# Designing a minibinder against a Nocardia WXG100 protein

The target is a WXG100 family type VII secretion protein from Nocardia, or possibly one domain of it.

Target sequence: MSADYRVDLDRLQQLIDDTAKLESAIESTAADLDDRIDRLHVQWTGAGAAAHRAAHNDQIASITAMQQALSALRQELTVARNAYHRVGTVNLQMWP

Starting binder, 80 residues: SIIEIKEIIDIIKIQIILYSKLIELLKKIKKLFPTPKIKRLLEMAEKKQAKKEKELRELKKELKEEEEEEKEEEKEKEKE

Backbone model:
């Protein structure tokens, strides 16, 4: 009855869960990297260190942007899953 | 210094791994939803990872140069 439709929803739900797992991993990693970069900035001074510090701040910002993009993506996947669930009544399984 | 460059290299390696995980996830999502938005996100993630890989190669070159300079300094001190 809904076995084929349920397989697609299960795959979509797995992707939602995988996205949440990556968001969590990135959040934990970003906190660790922020601590490591802060320690590095305290210990390393001079013109060469300043150039590397600027590059690392850009890297941390890139990781934060990645997490924000994943959060938005997970919300979009969830909206899509809920929309497919609503359309997935027995009679609606016959749609393309 | 050598110690600080090695720390930066480790940090970039971690970022490259995160981009690999993101790219893998985006490819799976693209398989279900091959939309222009997903295609753009994947392309941007691949470009950012490539930039980080280039930065890693440049830092490894910088590390090797610093290690060679340290060896030359040790050699000169042994002559004194």
């Amino acid at each position: 009855m809904s076995a084929d439709y349920r397989v697609d929803l299960d795959r979509l739900q797995q992707l939602i869960d995988d996205t949440a797992k990556l968001e969590s991993a990135i959040e934990s990693t970003a906190a660790d990297l922020d601590d490591r970069i802060d320690r590095l900035h305290v210990q390393w001074t001079g013109a060469g260190a300043a150039a590397h510090r600027a590059a690392h701040n850009d890297q941390i910002a890139s990781i934060t942007a990645m997490q924000q993009a994943l959060s938005a993506l997970r919300q979009e996947l969830t909206v899509a899953r809920n929309a497919y669930h609503r359309v997935g009544t027995v009679n609606l399984q016959m749609w393309p | 210094s050598i110690i600080e460059i090695k720390e930066i290299i480790d940090i970039i390696k971690i970022q490259i791994i995160l981009y690999s995980k993101l790219i893998e996830l985006l490819k799976k999502i693209k398989k279900l939803f091959p939309t222009p938005k997903i295609k753009r996100l994947l392309e941007m993630a691949e470009k950012k990872q490539a930039k980080k890989e280039k930065e890693l190669r440049e830092l490894k070159k910088e590390l090797k140069e610093e290690e060679e300079e340290e060896k030359e300094e040790e050699k000169e001190k042994e002559k004194e």

The site is mostly helical. Target Leu33, Leu40, Ile63, Met66 and Leu70, with the loop residue Trp44, offer hydrophobic surface, while Arg36, Asp58, Gln59, Ser62 and Glu76 offer polar partners. The binder meets this site with two helices and the loop between them.

All structures and outcomes here come from prediction, with nothing measured in an experiment. Each variant is built on, and compared with, the best design so far, called the reference.

## I5V

With I5V, computed binding is essentially unchanged. Binder Ile5, in the first helix, only grazes target Trp44, and the shorter valine makes no consistent contact. There appears to be little packing here to lose, and the starting design remains the reference.

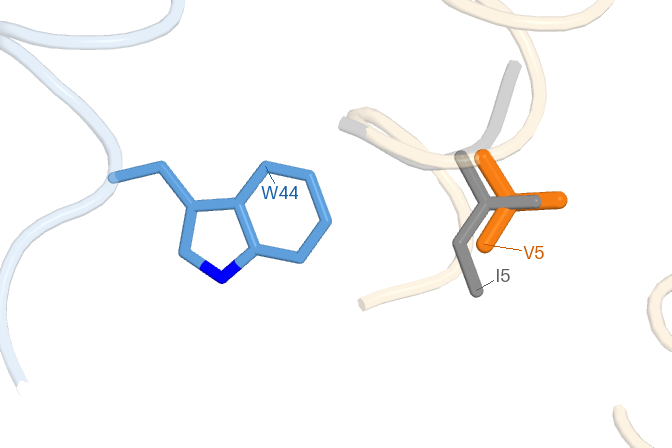
I5V near target Trp44, with the old side chain in gray, the new one in orange and target residues in blue. Dashes in these pictures mark polar contacts in a single prediction; the discussion ignores those that don't recur across predictions.

## E4L, Q15V and F33E

Together, E4L, Q15V and F33E rank level with the reference and are not kept. Binder position 4 trades target Leu40 and Trp44 for His52. Val15 retains target Ile63 but gives up Leu33 and Gln59. In the binder's loop, glutamate loses the packing of Phe33 against target Leu12, Leu77 and Tyr84. New contacts, including binder Leu18 with target Met66, may compensate.

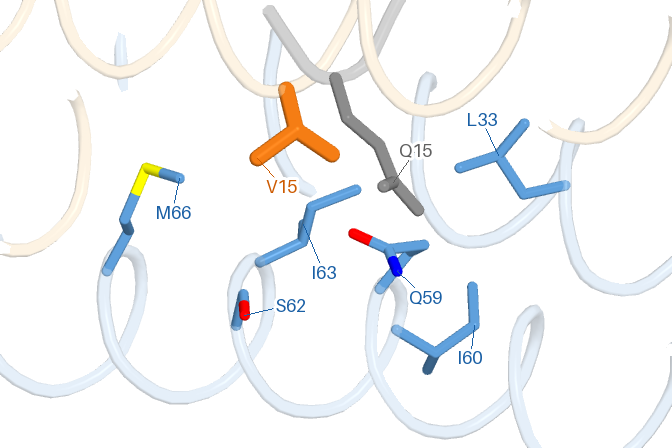
Q15V with target Leu33, Gln59, Ile63 and neighboring residues.

## Q15H

Q15H leaves the modelled interaction about as strong as before. Like glutamine, binder His15 lies against target Gln59 and Ile63. It loses target Leu33 but forms a hydrogen bond to the Gln59 backbone, apparently an even exchange. The reference stays.

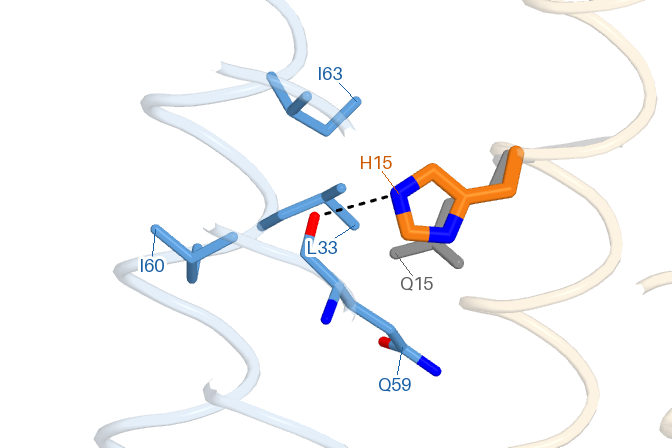
Q15H among target Leu33, Gln59, Ile60 and Ile63.

## K52G

K52G is predicted to improve binding. Binder Lys52, in the second helix, rests against target Gln59, whereas glycine has no side chain and no lasting contact. One turn away, binder Lys48 now packs against target Ser62 and hydrogen-bonds to it. Removing a long side chain may let this neighbor settle into a better position. This variant becomes the reference.

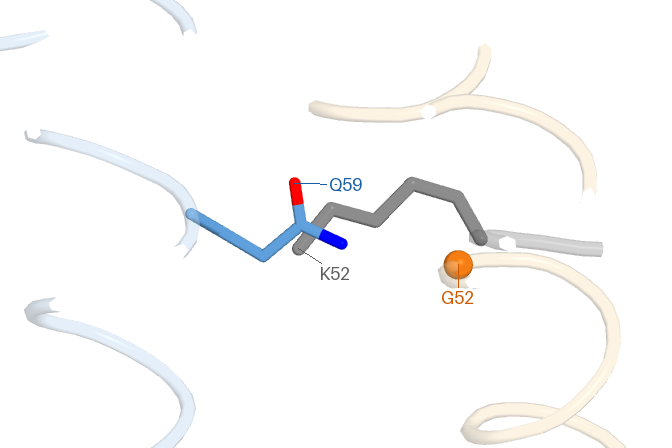
K52G beside target Gln59.

## Y19Q

The modelled interaction gets weaker with Y19Q, so the mutation is dropped. Binder Tyr19 lays its ring against target Ile63 and Met66, while glutamine only brushes Met66. Farther along, binder Leu25 and Ile38 also lose packing. A flexible amide is probably a poor substitute for a broad ring on this hydrophobic patch.

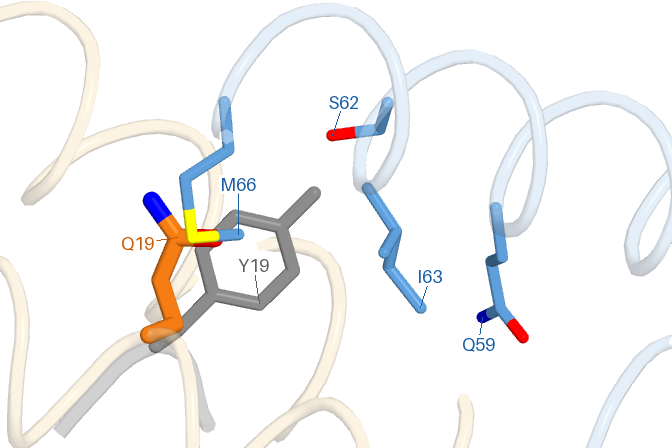
Y19Q with target Gln59, Ser62, Ile63 and Met66.

## K37L

K37L makes no appreciable difference to predicted binding. Binder Lys37 forms a salt bridge with target Glu76, which uncharged leucine cannot replace. Meanwhile, binder Lys48 gains a salt bridge with target Asp58. Either that offsets the loss or the original pair contributes little, as is common for exposed charges. The reference keeps Lys37.

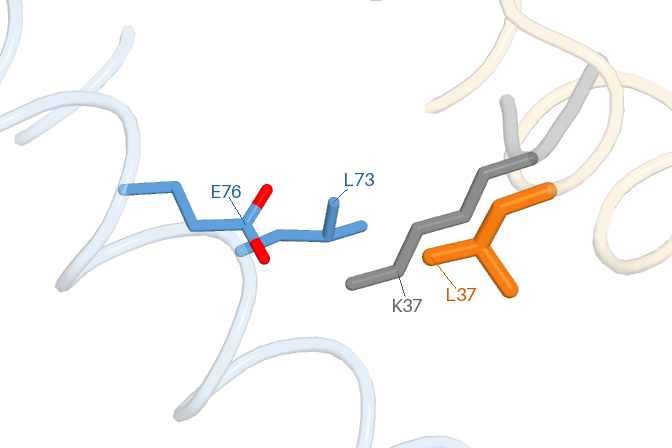
K37L near target Leu73 and Glu76.

## I8Q, K37L and G52K

The combination of I8Q, K37L and G52K scores far below the reference and is discarded. Binder Ile8 packs against target Leu40, Trp44 and His52, but glutamine keeps only a faint contact with His52. Leu37 again loses the salt bridge to target Glu76, and the restored Lys52 hardly reaches target Ser62.

K37L alone was neutral, and G52K undoes an earlier gain. Placing an amide against a hydrophobic cluster plausibly adds to the damage, although I8Q is never tested alone.

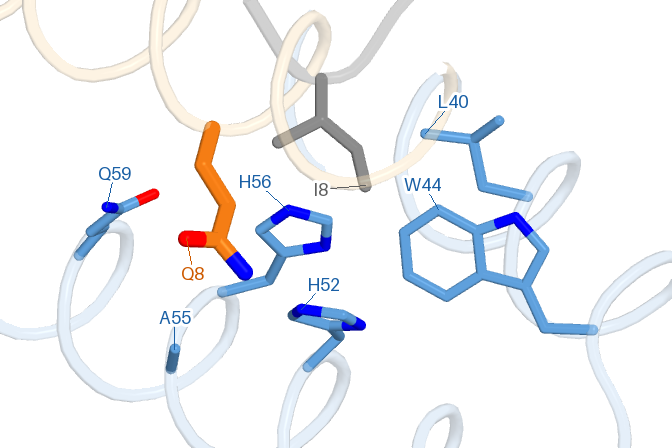
I8Q with target Leu40, Trp44, His52 and nearby residues.

## Y19F, F33K and M44F

Computed binding goes up when Y19F, F33K and M44F are made together. Binder Phe19 keeps a ring on target Ile63 but leaves Met66. Binder Phe44 lies against target Met66, as methionine did, and also reaches Ser62. In the loop, Lys33 gives up phenylalanine's contacts with target Leu12 and Leu77.

Binder Leu22, Leu25 and Leu41 gain packing on target Ile26, Leu70 and Met66, respectively. A closer central fit may outweigh the loss at the loop, but no single mutation can be credited. All three enter the new reference.

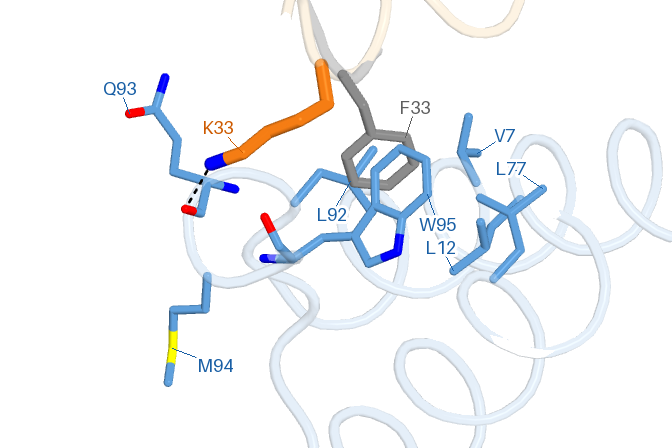
F33K with target residues including Leu12, Leu77 and Trp95.

## E4K

E4K neither raises nor lowers the ranking appreciably. Binder Glu4 and its lysine replacement both lie against target Leu40 and Trp44. Since the charge can be reversed, the contact probably uses the hydrocarbon stem of each side chain. Glu4 is retained.

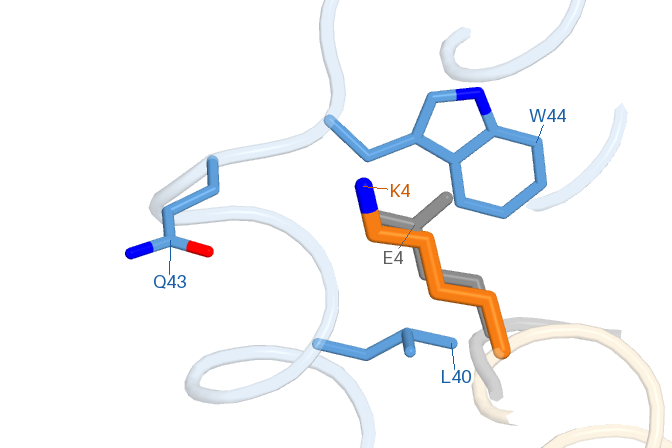
E4K beside target Leu40, Gln43 and Trp44.

## E4Y

Predicted binding also holds steady with E4Y. Binder Tyr4 keeps glutamate's contacts with target Leu40 and Trp44 and extends to Gln43. The added surface brings no evident benefit, perhaps because this end of the helix is exposed. The reference is unchanged.

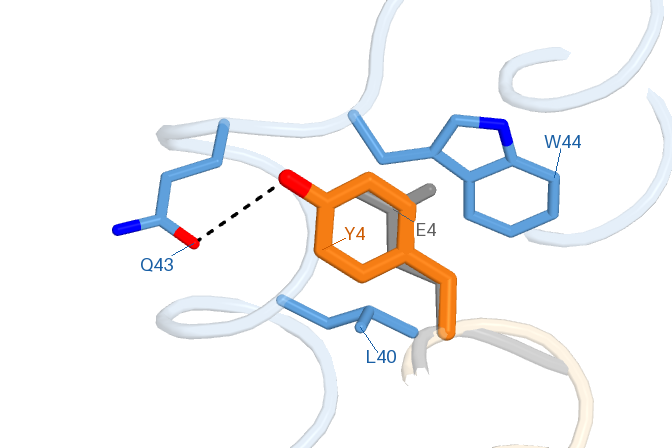
E4Y with target Leu40, Gln43 and Trp44.

## K51R

K51R scores about the same as the reference and is not adopted. Lysine and arginine at binder position 51, in the second helix, each form a salt bridge with target Asp58. Either positive group seems able to serve this partner.

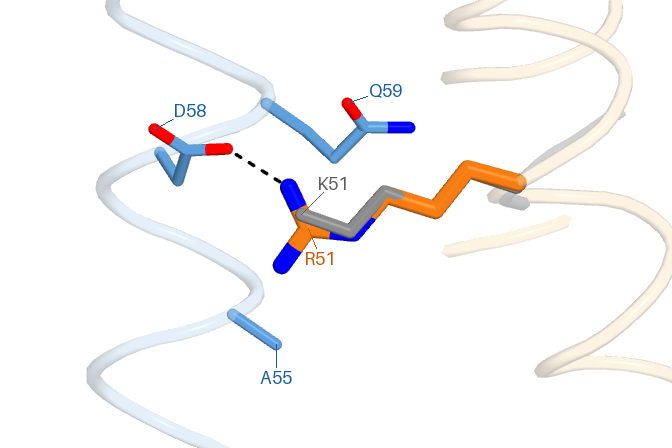
K51R near target Ala55, Asp58 and Gln59.

## D10S, L22M and K33L

Combining D10S, L22M and K33L leaves computed binding where it was. Binder Ser10 hydrogen-bonds to target Arg36, which aspartate scarcely touched. Met22 preserves leucine's packing against target Leu22, Ile26, Met66 and Leu70. Binder Leu33 reaches target Leu77, where lysine had no stable contact, while binder Leu25 loses target Leu70. The new contacts yield no net gain, and none of the mutations is kept.

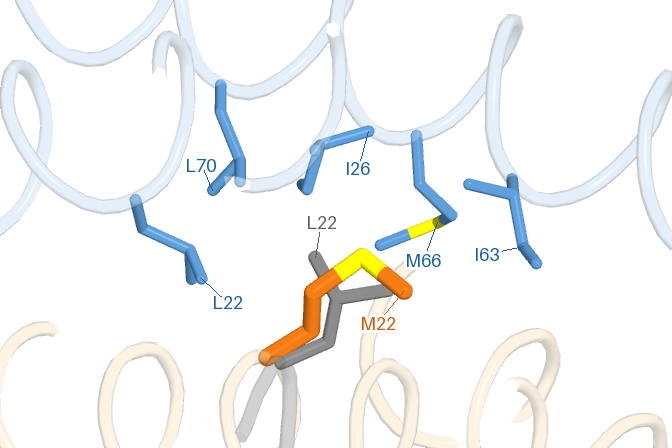
L22M among target Leu22, Ile26, Ile63, Met66 and Leu70.

## L22K, L26A and E55D

The variant carrying L22K, L26A and E55D ranks far lower and is set aside. No reliable binding arrangement is predicted, so its contacts cannot be described. In the reference, binder Leu22 sits among target Leu22, Ile26, Met66 and Leu70. Binder Leu26 lightly touches target Met66, Leu70 and Leu73, and binder Glu55 grazes target Ala55.

Burying a lysine charge among hydrophobic residues is a likely cause. However, Ala26 removes neighboring bulk and aspartate is less favorable in helices than glutamate, so the other mutations may contribute.

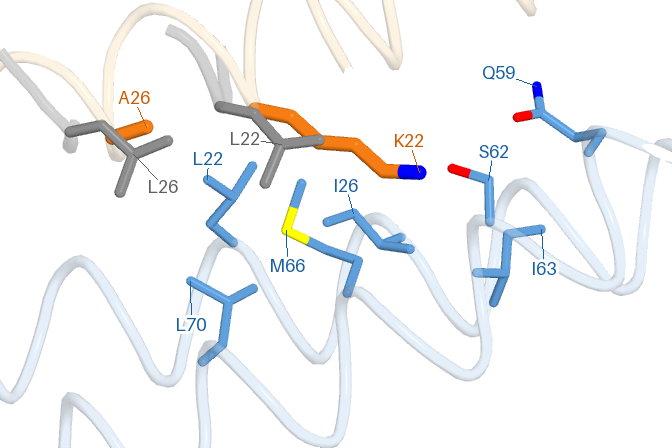
L22K and L26A with target residues including Leu22, Ile26, Met66 and Leu70.

## E62Q

E62Q has no clear effect on the modelled interaction. Binder Glu62, in the second helix, makes only marginal contact with target His52 in this reference, and glutamine makes none that persists. The charge seems dispensable, but removing it offers no advantage, so Glu62 stays.

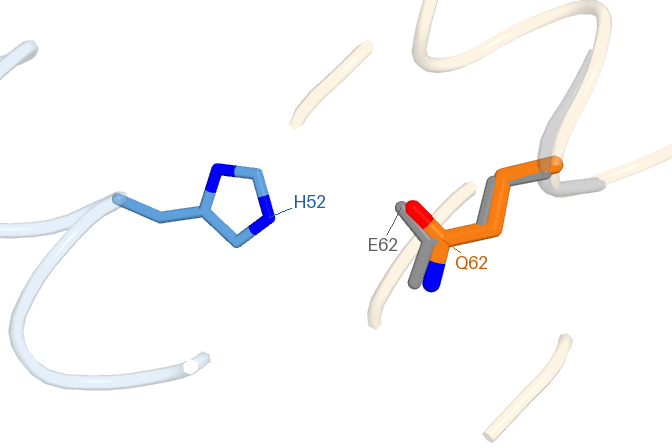
E62Q near target His52.

## L22S, L25I and L32W

With L22S, L25I and L32W, the design ranks alongside the reference without replacing it. Binder Ser22 keeps only target Met66 from leucine's hydrophobic surroundings. Ile25 retains target Asp18, Thr19 and Leu22 but loses Leu70. Binder Trp32 packs against target Leu12, which leucine barely reached.

Binder Leu26 now engages target Met66 and Leu70, possibly covering for the smaller serine. At least in this combination, position 22 need not be large and hydrophobic.

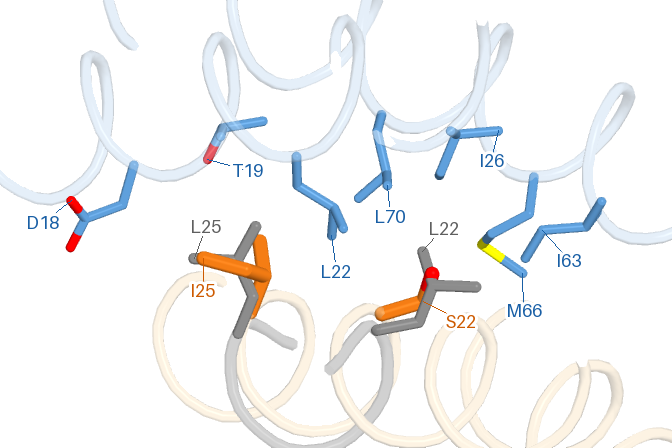
L25I and L22S with target residues including Thr19, Leu22, Met66 and Leu70.

## F44L

Predicted binding barely moves with F44L, and Phe44 is retained. Leucine at binder position 44 keeps the contact with target Met66 but loses Ser62. Binder Phe19 and Ala45 pick up Met66 as Leu41 releases it. Packing seems to redistribute here, so an aromatic ring at 44 is not essential.

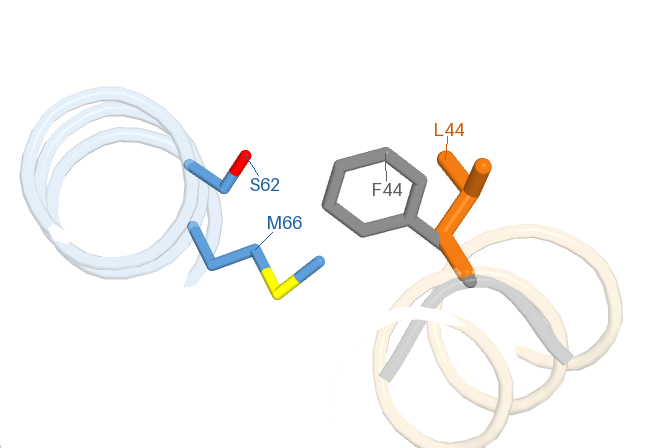
F44L beside target Ser62 and Met66.

## L22I

L22I scores on a par with the reference and is not carried forward. Binder Ile22 holds on to target Ile26 and Met66 but loses target Leu22 and Leu70, while binder Leu41 gains target Leu73. As with methionine and serine, the site appears to accommodate a different uncharged shape.

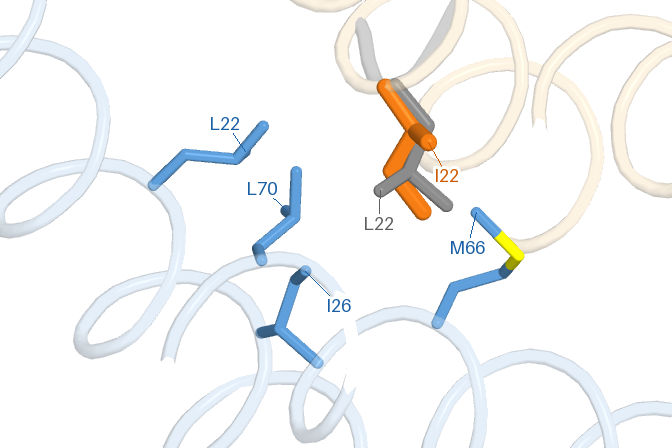
L22I among target Leu22, Ile26, Met66 and Leu70.

## L18S

L18S is predicted to impair binding, so leucine stays. Binder Leu18, midway along the first helix, spans target Thr29 and Ile63. Serine only skims Thr29, and binder Leu25 also loses target Leu70. The small polar side chain probably leaves a gap that a new contact between binder Phe19 and target Ser62 cannot make up for.

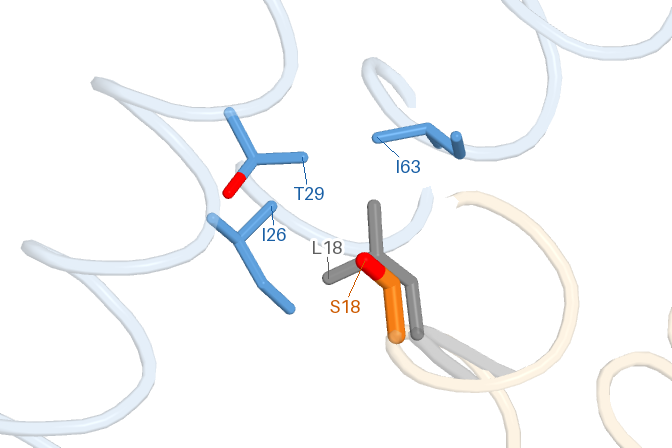
L18S with target Ile26, Thr29 and Ile63.

## The resulting design

The best design overall carries Y19F, F33K, M44F and K52G. It ranks higher than the starting binder, and its interface is predicted with confidence.

Final sequence: SIIEIKEIIDIIKIQIILFSKLIELLKKIKKLKPTPKIKRLLEFAEKKQAKGEKELRELKKELKEEEEEEKEEEKEKEKE

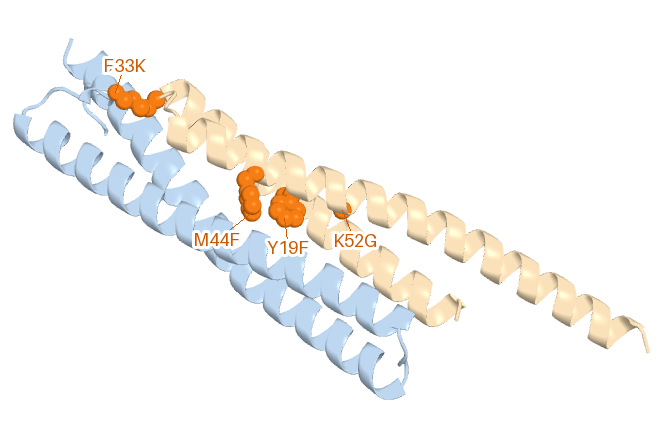
The final complex, with the target in pale blue, the binder in pale orange and side chains that differ from the start as orange spheres.

## What this target wants from a binder

The predictions favor a hydrophobic stripe along the binder's first helix. The clearest evidence is at positions 18 and 19, which suit leucine and an aromatic ring, respectively, against the surface around target Ile63. Binder Ile8, facing target Leu40 and Trp44, and an uncharged residue at 22, facing target Ile26 and Met66, also look worth keeping, though the losses there come from combined mutations. Binder Ile11 and Leu25 extend the stripe.

On the second helix, the models favor glycine over lysine at 52 and accept phenylalanine or leucine at 44, against target Met66. Binder Lys48 engages target Asp58 and Ser62, and either lysine or arginine at 51 pairs with Asp58. Binder positions 4, 5, 15, 33, 37 and 62 tolerate the replacements tried.

The changes to avoid, by these predictions, are serine at 18, glutamine at 19, lysine at 52 and, less certainly, glutamine at 8 or a buried charge at 22.